Researcher: The site on UPF0291 protein BN818_00916, from Bacillota, is largely helical, with aromatic and aliphatic side chains lying among charged and polar ones. How does an antibody Fv cover the greasy parts without burying polar groups unpaired?

The target sequence is MEKEKINRINELAKKKKSQGLTEAEQAEQNRLRQEYISEFKASLTGQLDNMVIEKPDGTKINVKNLKKKNN

The starting Fv is VH: EVQLVESGGGLVQPGRSLRLSCAASGFTFSEDSMHWVRQAPGKGLEWVSGIFYDGSLTGYADSVKGRFTISRDNAKNSLYLQMNSLRAEDTALYYCAKIGLGESVSIGGIDVWGQGTMVTVSS VL: DIQMTQSPSSVSASVGDRVTITCRATQGIGYYFAWYQQKPGKAPKLLIYAAFMLQSGVPSRFSGSGSGTDFTLTISSLQPEDFATYYCQQGALFPFTFGGGTKVEIK

Here is the predicted structure of the unmutated complex.
């Protein structure tokens, strides 16, 4: 999970406690949390390299290919 | 205030069993993963076992596989560790621990620790 | 299993010194990495999660860096209350593993 998403998850959590969230922000929090839970579960079982992310446009990306781009 | 309170430790002979409990309060227990970490006297930290927020995934250190069973009861906000066939090397202070998966996330880091319950396995 | 090699095992430093502790994983763990502080007779306390994120209530003199396999905890200006043992931990893959610890002693 990218640094930006890690920062955003915890930013939304902090905002929820102090101000509450808009409907759009609540939906964003739910999406990011589900992505995190999926990624964490796959990591724990050694399956992270086989994980696939579906982008909003329907395209699928293997998480392994994201690691190669950063290297 | 977020709290984890362990109980059930004690002195037992090798080959016996103990059941540890951890009572959780001050957070939504059913949203976070729960873990047991132990520390032998004067030694470092050793992860023992973990259980996912919904119970769908468990893990164990190799040293305890087949002997220890982690479980949770989300209705009672409680975490358990059933320890069978105890050995002298299981002697340690056992911590209840949580990793944030709910409102705040800690990315595999333990954000809350209990005080620990001491388990001594000796003849 | 992922082995975490922490160094140094101990350091003796003066108040105001910059202290650096390193930790190396035997395989890539991304940002699933944390630093803990433990004082005698107390439970560990989370300092840094996600390799670089400062836990709430932790002084800003603590910082974390690194990703993948090589990680660093820095105390920018050591204070008397920083006398403790520090542990690294990977939380990427079961079984989770800790480093061997670094004891920081104040001269």
């Amino acid at each position: 999970m990218e640094k930006e998403k890690i920062n955003r998850i915890n930013e939304l959590a902090k905002k929820k406690k102090s101000q509450g969230l808009t409907e759009a922000e609540q939906a964003e929090q739910n999406r990011l949390r589900q992505e995190y839970i999926s990624e964490f579960k796959a990591s724990l079982t050694g399956q992270l390299d086989n994980m696939v992310i579906e982008k909003p446009d329907g395209t699928k990306i293997n998480v392994k290919n994201l690691k190669k781009k950063n290297n | 205030e977020v709290q984890l309170v362990e109980s059930g430790g004690g002195l037992v002979q090798p080959g016996r069993s103990l059941r540890l409990s951890c009572a959780a309060s001050g957070f939504t227990f059913s949203e976070d993963s729960m873990h047991w970490v132990r520390q032998a006297p004067g030694k470092g930290l050793e992860w023992v076992s973990g259980i996912f927020y919904d119970g769908s995934l468990t893990g164990y250190a190799d040293s305890v596989k087949g002997r220890f069973t982690i479980s949770r009861d989300n209705a009672k906000n409680s975490l358990y560790l059933q320890m069978n066939s105890l050995r002298a090397e299981d002697t340690a202070l056992y911590y209840c621990a949580k990793i944030g998966l709910g409102e705040s996330v800690s990315i595999g880091g333990i954000d809350v620790w209990g005080q620990g319950t001491m388990v001594t396995v000796s003849s | 299993d992922i082995q975490m090699t922490q160094s140094p095992s101990s350091v003796s430093a003066s108040v105001g010194d910059r202290v650096t502790i390193t930790c190396r994983a035997t395989q890539g763990i991304g940002y699933y990495f944390a630093w803990y502080q433990q004082k005698p007779g107390k439970a560990p306390k989370l300092l840094i999660y996600a390799a670089f994120m400062l836990q709430s209530g932790v002084p800003s003199r603590f910082s974390g860096s690194g990703s993948g396999t090589d990680f660093t905890l820095t105390i920018s200006s050591l204070q008397p209350e920083d006398f403790a043992t520090y542990y690294c931990q990977q939380g990427a893959l079961f079984p989770f593993t800790f480093g061997g610890g670094t004891k920081v002693e104040i001269k």

Modeller: Every structure and binding effect here is computed, not measured. Numbering is sequential along each chain, with H: for heavy, L: for light and no prefix for the target. At the start, CDR-H2 lies over I37, F40, K41 and L44, CDR-H3 reaches I9, R33 and Y36, and the light chain spans K3 to L44.

Researcher: What does L:Y32->V/L:G91->M do?

Modeller: It is a poorer predicted binder. L:Y32 in CDR-L1 rests against Y36 and F40, while L:G91 in CDR-L3 only grazes F40 and L44. The mutant has no reliable pose, so lost aromatic cover and crowding by methionine are only possible explanations.

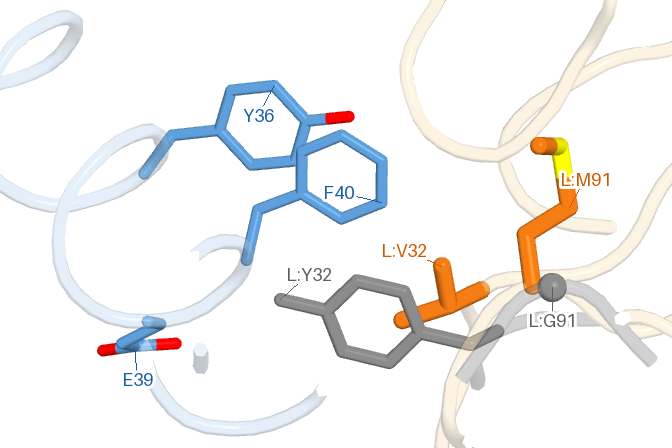
L:Y32->V/L:G91->M beside Y36, E39 and F40, with old side chains gray, new ones orange and target residues blue. Throughout, dashed lines are the polar contacts of just the one model drawn; a bond that most other predictions lack is treated as absent in the text.

Researcher: And L:F52->Y, in CDR-L2?

Modeller: Predicted binding is essentially unchanged. Either ring leans on K3, so the hydroxyl seems to add little. Elsewhere H:E103 gains a salt bridge to K16 and L:Y31 leaves I6. We keep the starting design.

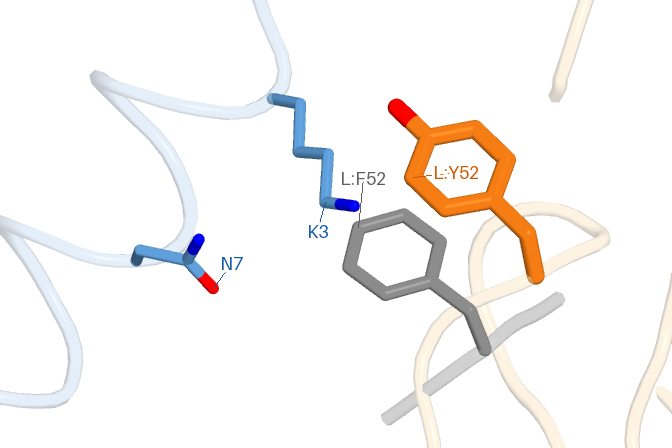
L:F52->Y with K3 and N7.

Researcher: What about H:G102->R/H:G108->N, in CDR-H3?

Modeller: The pair is predicted to be harmless, but no real gain. Both glycines only brush the target. H:R102 makes a backbone hydrogen bond to R33, and H:N108 hydrogen-bonds to Y36 and lies against F40. However, H:L101 loses its own bond to R33 and H:S56 its bond to K41, so gains and losses may cancel. Neither mutation stays.

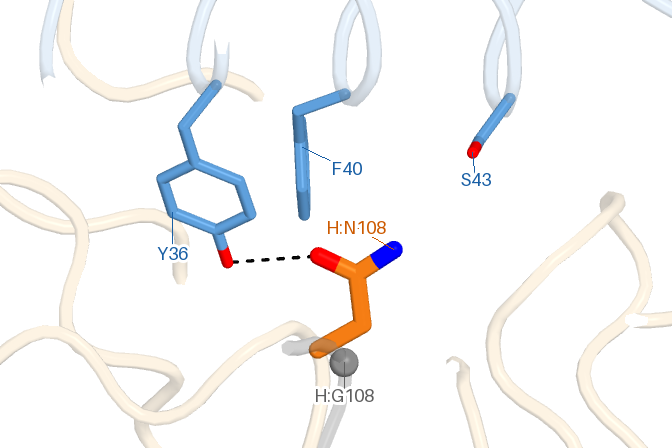
H:G108->N with Y36, F40 and S43.

Researcher: How does H:Y53->I/H:V105->L fare?

Modeller: It is predicted to bind better and becomes the working design. In CDR-H2, H:Y53 touches I37, whereas the isoleucine has no lasting contact. In CDR-H3, leucine keeps the valine's contacts with I9 and Y36 and extends to R33, plausibly filling that patch more fully. The pose also shifts, bringing H:S33 onto F40 and L:Y32 onto M1, so neither mutation can take the credit alone.

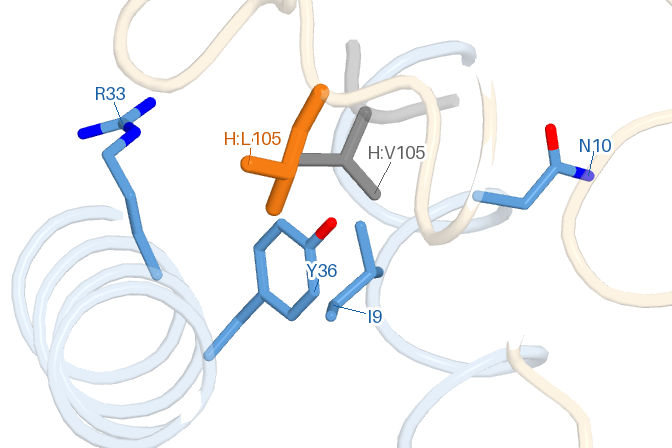
H:V105->L with I9, N10, R33 and Y36.

Researcher: What happens with H:I99->W/L:M53->L?

Modeller: Predicted binding is improved, and both are carried forward. H:W99 in CDR-H3 keeps the isoleucine's contact with F40 and adds a hydrogen bond to Y36. An indole suits such a spot, offering a broad nonpolar face and an NH donor. L:L53 in CDR-L2 touches N10, as the methionine does, and also reaches I6. Elsewhere L:F94 gains a backbone-to-backbone hydrogen bond with S43. The two mutations' shares can't be separated.

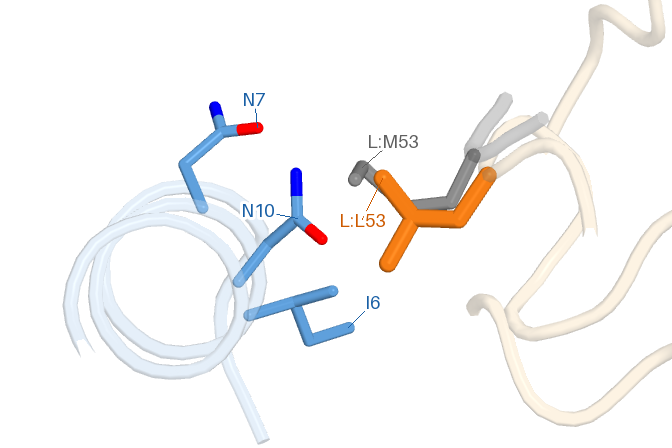
L:M53->L with I6, N7 and N10.

Researcher: On that background, what about H:E103->D/L:F52->Y?

Modeller: Predicted binding stays about level, so neither is kept. H:E103 in CDR-H3 skims R33, while the aspartate forms a salt bridge with K16. L:F52 now covers K3, I6 and N7, and tyrosine turns the N7 contact into a hydrogen bond. These polar pairings may do little more than replace bonds to water.

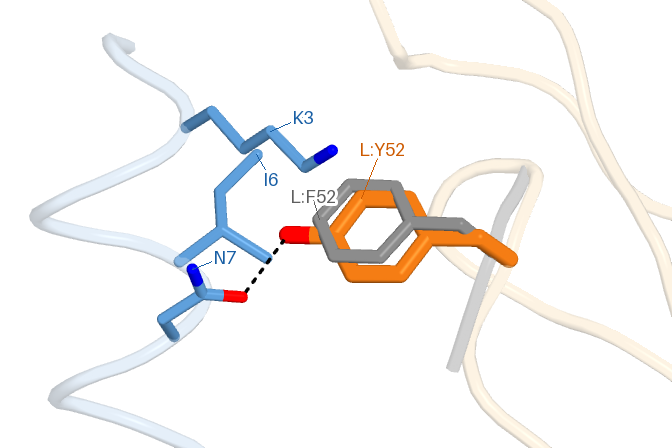
L:F52->Y with K3, I6 and N7.

Researcher: And L:S56->N/L:G91->R?

Modeller: That is computed to be strongly unfavorable. L:S56 in CDR-L2 has no stable contact, and asparagine just grazes K17. L:G91 brushes S43, whereas arginine hydrogen-bonds to Y36 and presses on F40. Meanwhile H:F52 and H:L101 both lose I37. I suspect the bulky, charged arginine disturbs the fit, though it isn't tested alone.

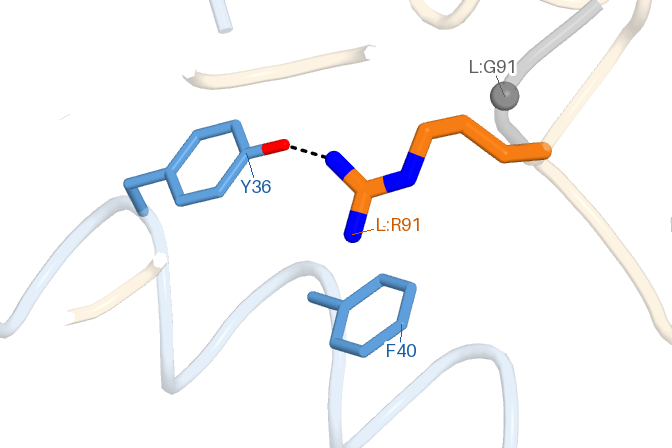
L:G91->R with Y36 and F40.

Researcher: What does L:L93->R do in CDR-L3?

Modeller: It is predicted to be harmless, without being helpful. Leucine sits against G46 in a target loop, and arginine gives that up for a glancing touch on S43. The G46 contact appears to matter little, and the working design keeps leucine.

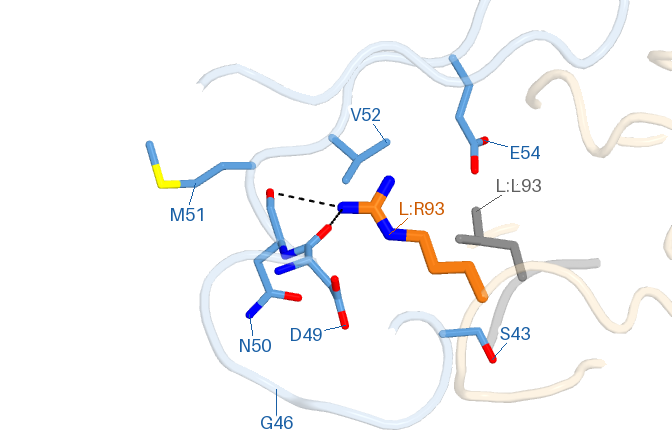
L:L93->R with S43, G46 and the stretch from D49 to V52.

Researcher: And its neighbor, L:F94->A?

Modeller: That is computed to be favorable, and it joins the working design. Phenylalanine touches L44, T45 and G46. Alanine retains only L44 among those, but preserves the backbone-to-backbone bond with S43, and L:A92 gains a backbone hydrogen bond to S43 too. Removing the ring may let CDR-L3 settle better against the end of the helix.

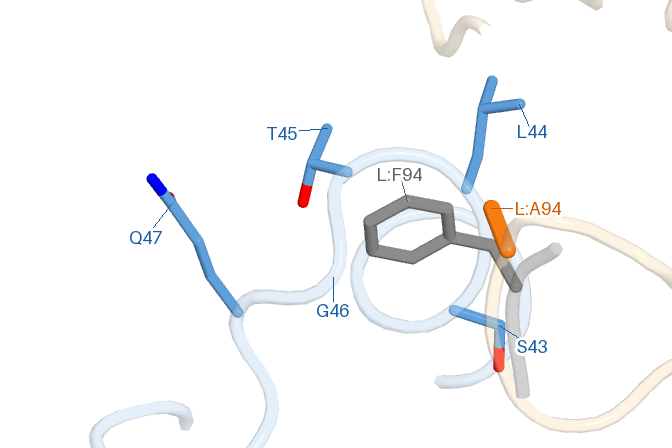
L:F94->A with S43, L44, T45, G46 and Q47.

Researcher: How about H:L101->Y/L:G91->H?

Modeller: It is predicted to bind far worse. H:L101 in CDR-H3 nestles against Y36, I37 and F40, and tyrosine loses F40. Histidine at L:91 only skims Y36 and S43, adding little over glycine, while H:L105 and L:Y32 both come off Y36. Either mutation could be responsible, but every design with a larger residue at L:91 has fared worse, which suggests that space there is tight.

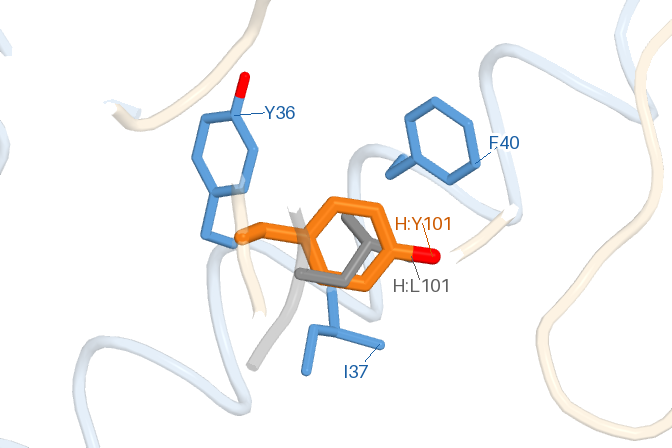
H:L101->Y with Y36, I37 and F40, the old binder laid onto the new pose.

Researcher: What about H:L105->W?

Modeller: Predicted binding is reduced. Tryptophan keeps the leucine's contacts with I9 and Y36 and adds L32 and R33, but H:L101 loses I37. The indole may be too large to sit there without displacing the rest of the loop. Leucine stays.

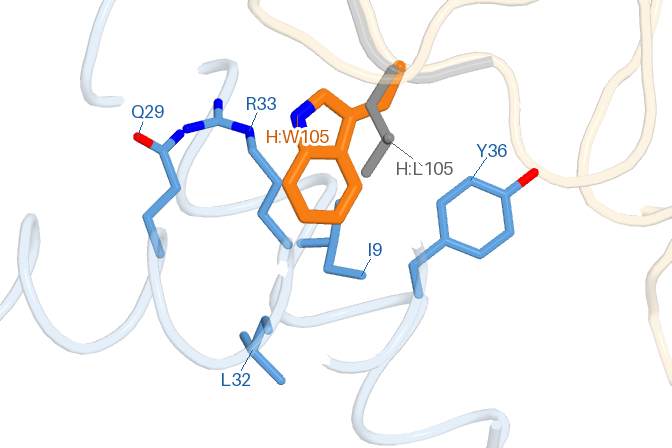
H:L105->W with I9, Q29, L32, R33 and Y36.

Researcher: And H:G108->F/L:F52->I?

Modeller: This is a much poorer predicted binder. H:F108 keeps the glycine's backbone bond to Y36 and puts its ring against I6 and Y36. However, H:I107 loses I6, H:L105 loses I9 and L:Y32 loses Y36. Isoleucine at L:52 holds K3 but gives up I6 and N7. The new ring may displace its neighbors, or the lost ring may be missed. Since the design with H:N108 holds level, glycine itself doesn't seem essential.

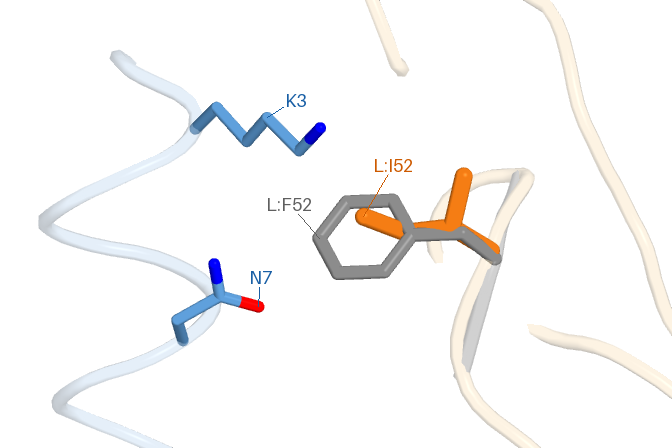
L:F52->I with K3 and N7, the old binder laid onto the new pose.

Researcher: What comes of H:S33->D/H:G50->A?

Modeller: The pair is predicted to be harmful. Aspartate in CDR-H1 lies against F40, as serine does, and alanine in CDR-H2 grazes L44, as glycine does. H:F52 and H:L57 gain L44, but L:A92 loses its bond to S43. A carboxylate against a nonpolar ring may be costly to strip of water, although the alanine could also contribute.

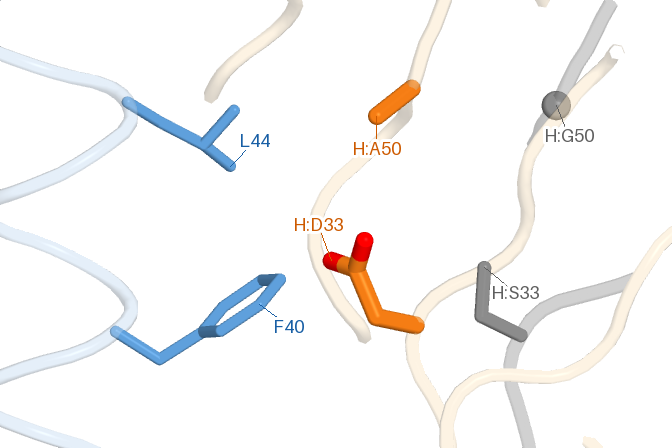
H:S33->D/H:G50->A with F40 and L44.

Researcher: What about L:F96->Y, in CDR-L3?

Modeller: Predicted binding hardly moves. Both rings contact S43 and L44, and tyrosine adds hydrogen bonds to S43 and the backbone of L44. L:A92 loses its bond to S43, so this looks like an exchange of partners. Phenylalanine stays.

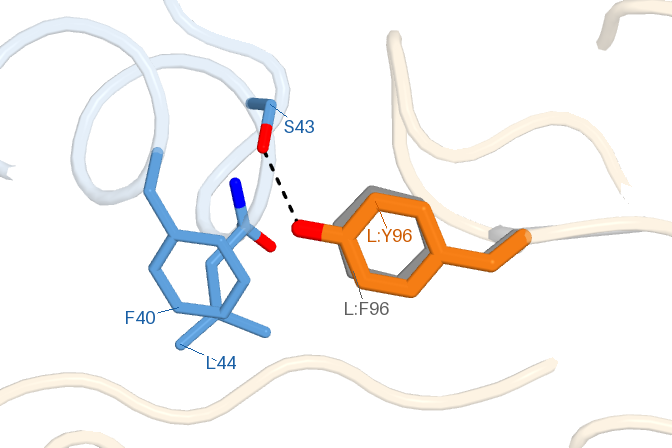
L:F96->Y with F40, S43 and L44.

Researcher: And H:S106->T, in CDR-H3?

Modeller: Predicted binding is about the same. Either residue only brushes Y36, so the extra methyl apparently has little to engage, and serine is retained.

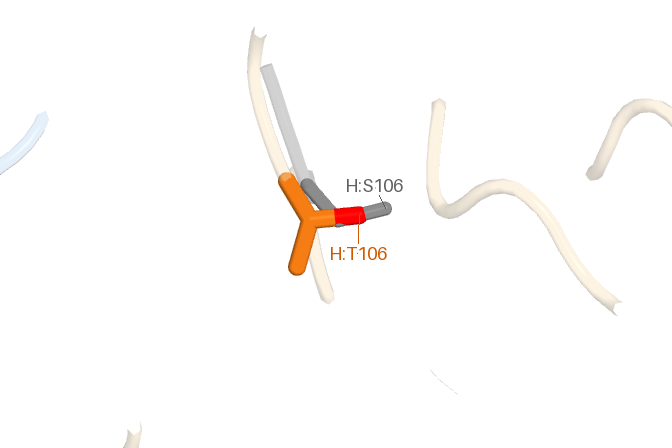
H:S106->T, with no target residue close enough to be drawn.

Researcher: Which design comes out best overall?

Modeller: The one carrying H:Y53->I/H:I99->W/H:V105->L/L:M53->L/L:F94->A. It is predicted to bind far better than the start, with a confidently modelled interface.

Its sequence is VH: EVQLVESGGGLVQPGRSLRLSCAASGFTFSEDSMHWVRQAPGKGLEWVSGIFIDGSLTGYADSVKGRFTISRDNAKNSLYLQMNSLRAEDTALYYCAKWGLGESLSIGGIDVWGQGTMVTVSS VL: DIQMTQSPSSVSASVGDRVTITCRATQGIGYYFAWYQQKPGKAPKLLIYAAFLLQSGVPSRFSGSGSGTDFTLTISSLQPEDFATYYCQQGALAPFTFGGGTKVEIK

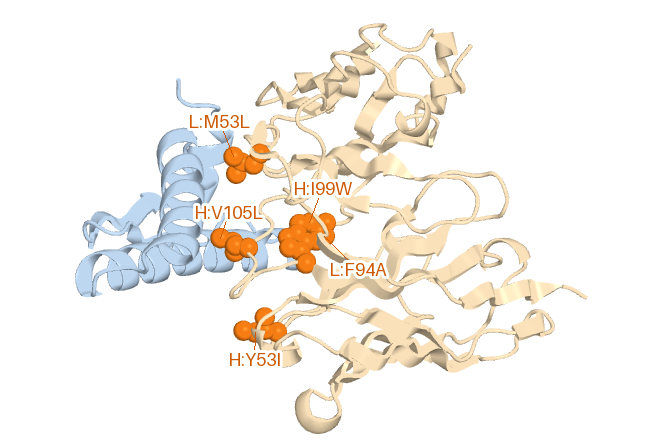
The whole final complex, with the target pale blue, the binder pale orange and side chains that differ from the start as orange spheres.

Researcher: So what does this target want from a binder?

Modeller: The predictions favor fitted nonpolar cover around Y36 and F40, with a few well-placed hydrogen bonds. H:W99 supplies both, and the backbone at H:108 also bonds to Y36. Medium aliphatic side chains at H:101, H:105 and H:107 cover those rings along with I6, I9 and I37. Aromatics at H:52, L:32 and L:96 flank this patch, while L:F52 and L:L53 cover the stretch from K3 to N10. At S43, the predictions favor backbone bonds from CDR-L3, with a small residue at L:94.

They disfavor tryptophan at H:105 and, less certainly because those mutations come in pairs, bulk at L:91, a ring at H:101 or H:108, an acid at H:33 and loss of the ring at L:32 or L:52. Extra polar contacts bring little on their own, and a new contact seems worth having mainly when its neighbors keep theirs.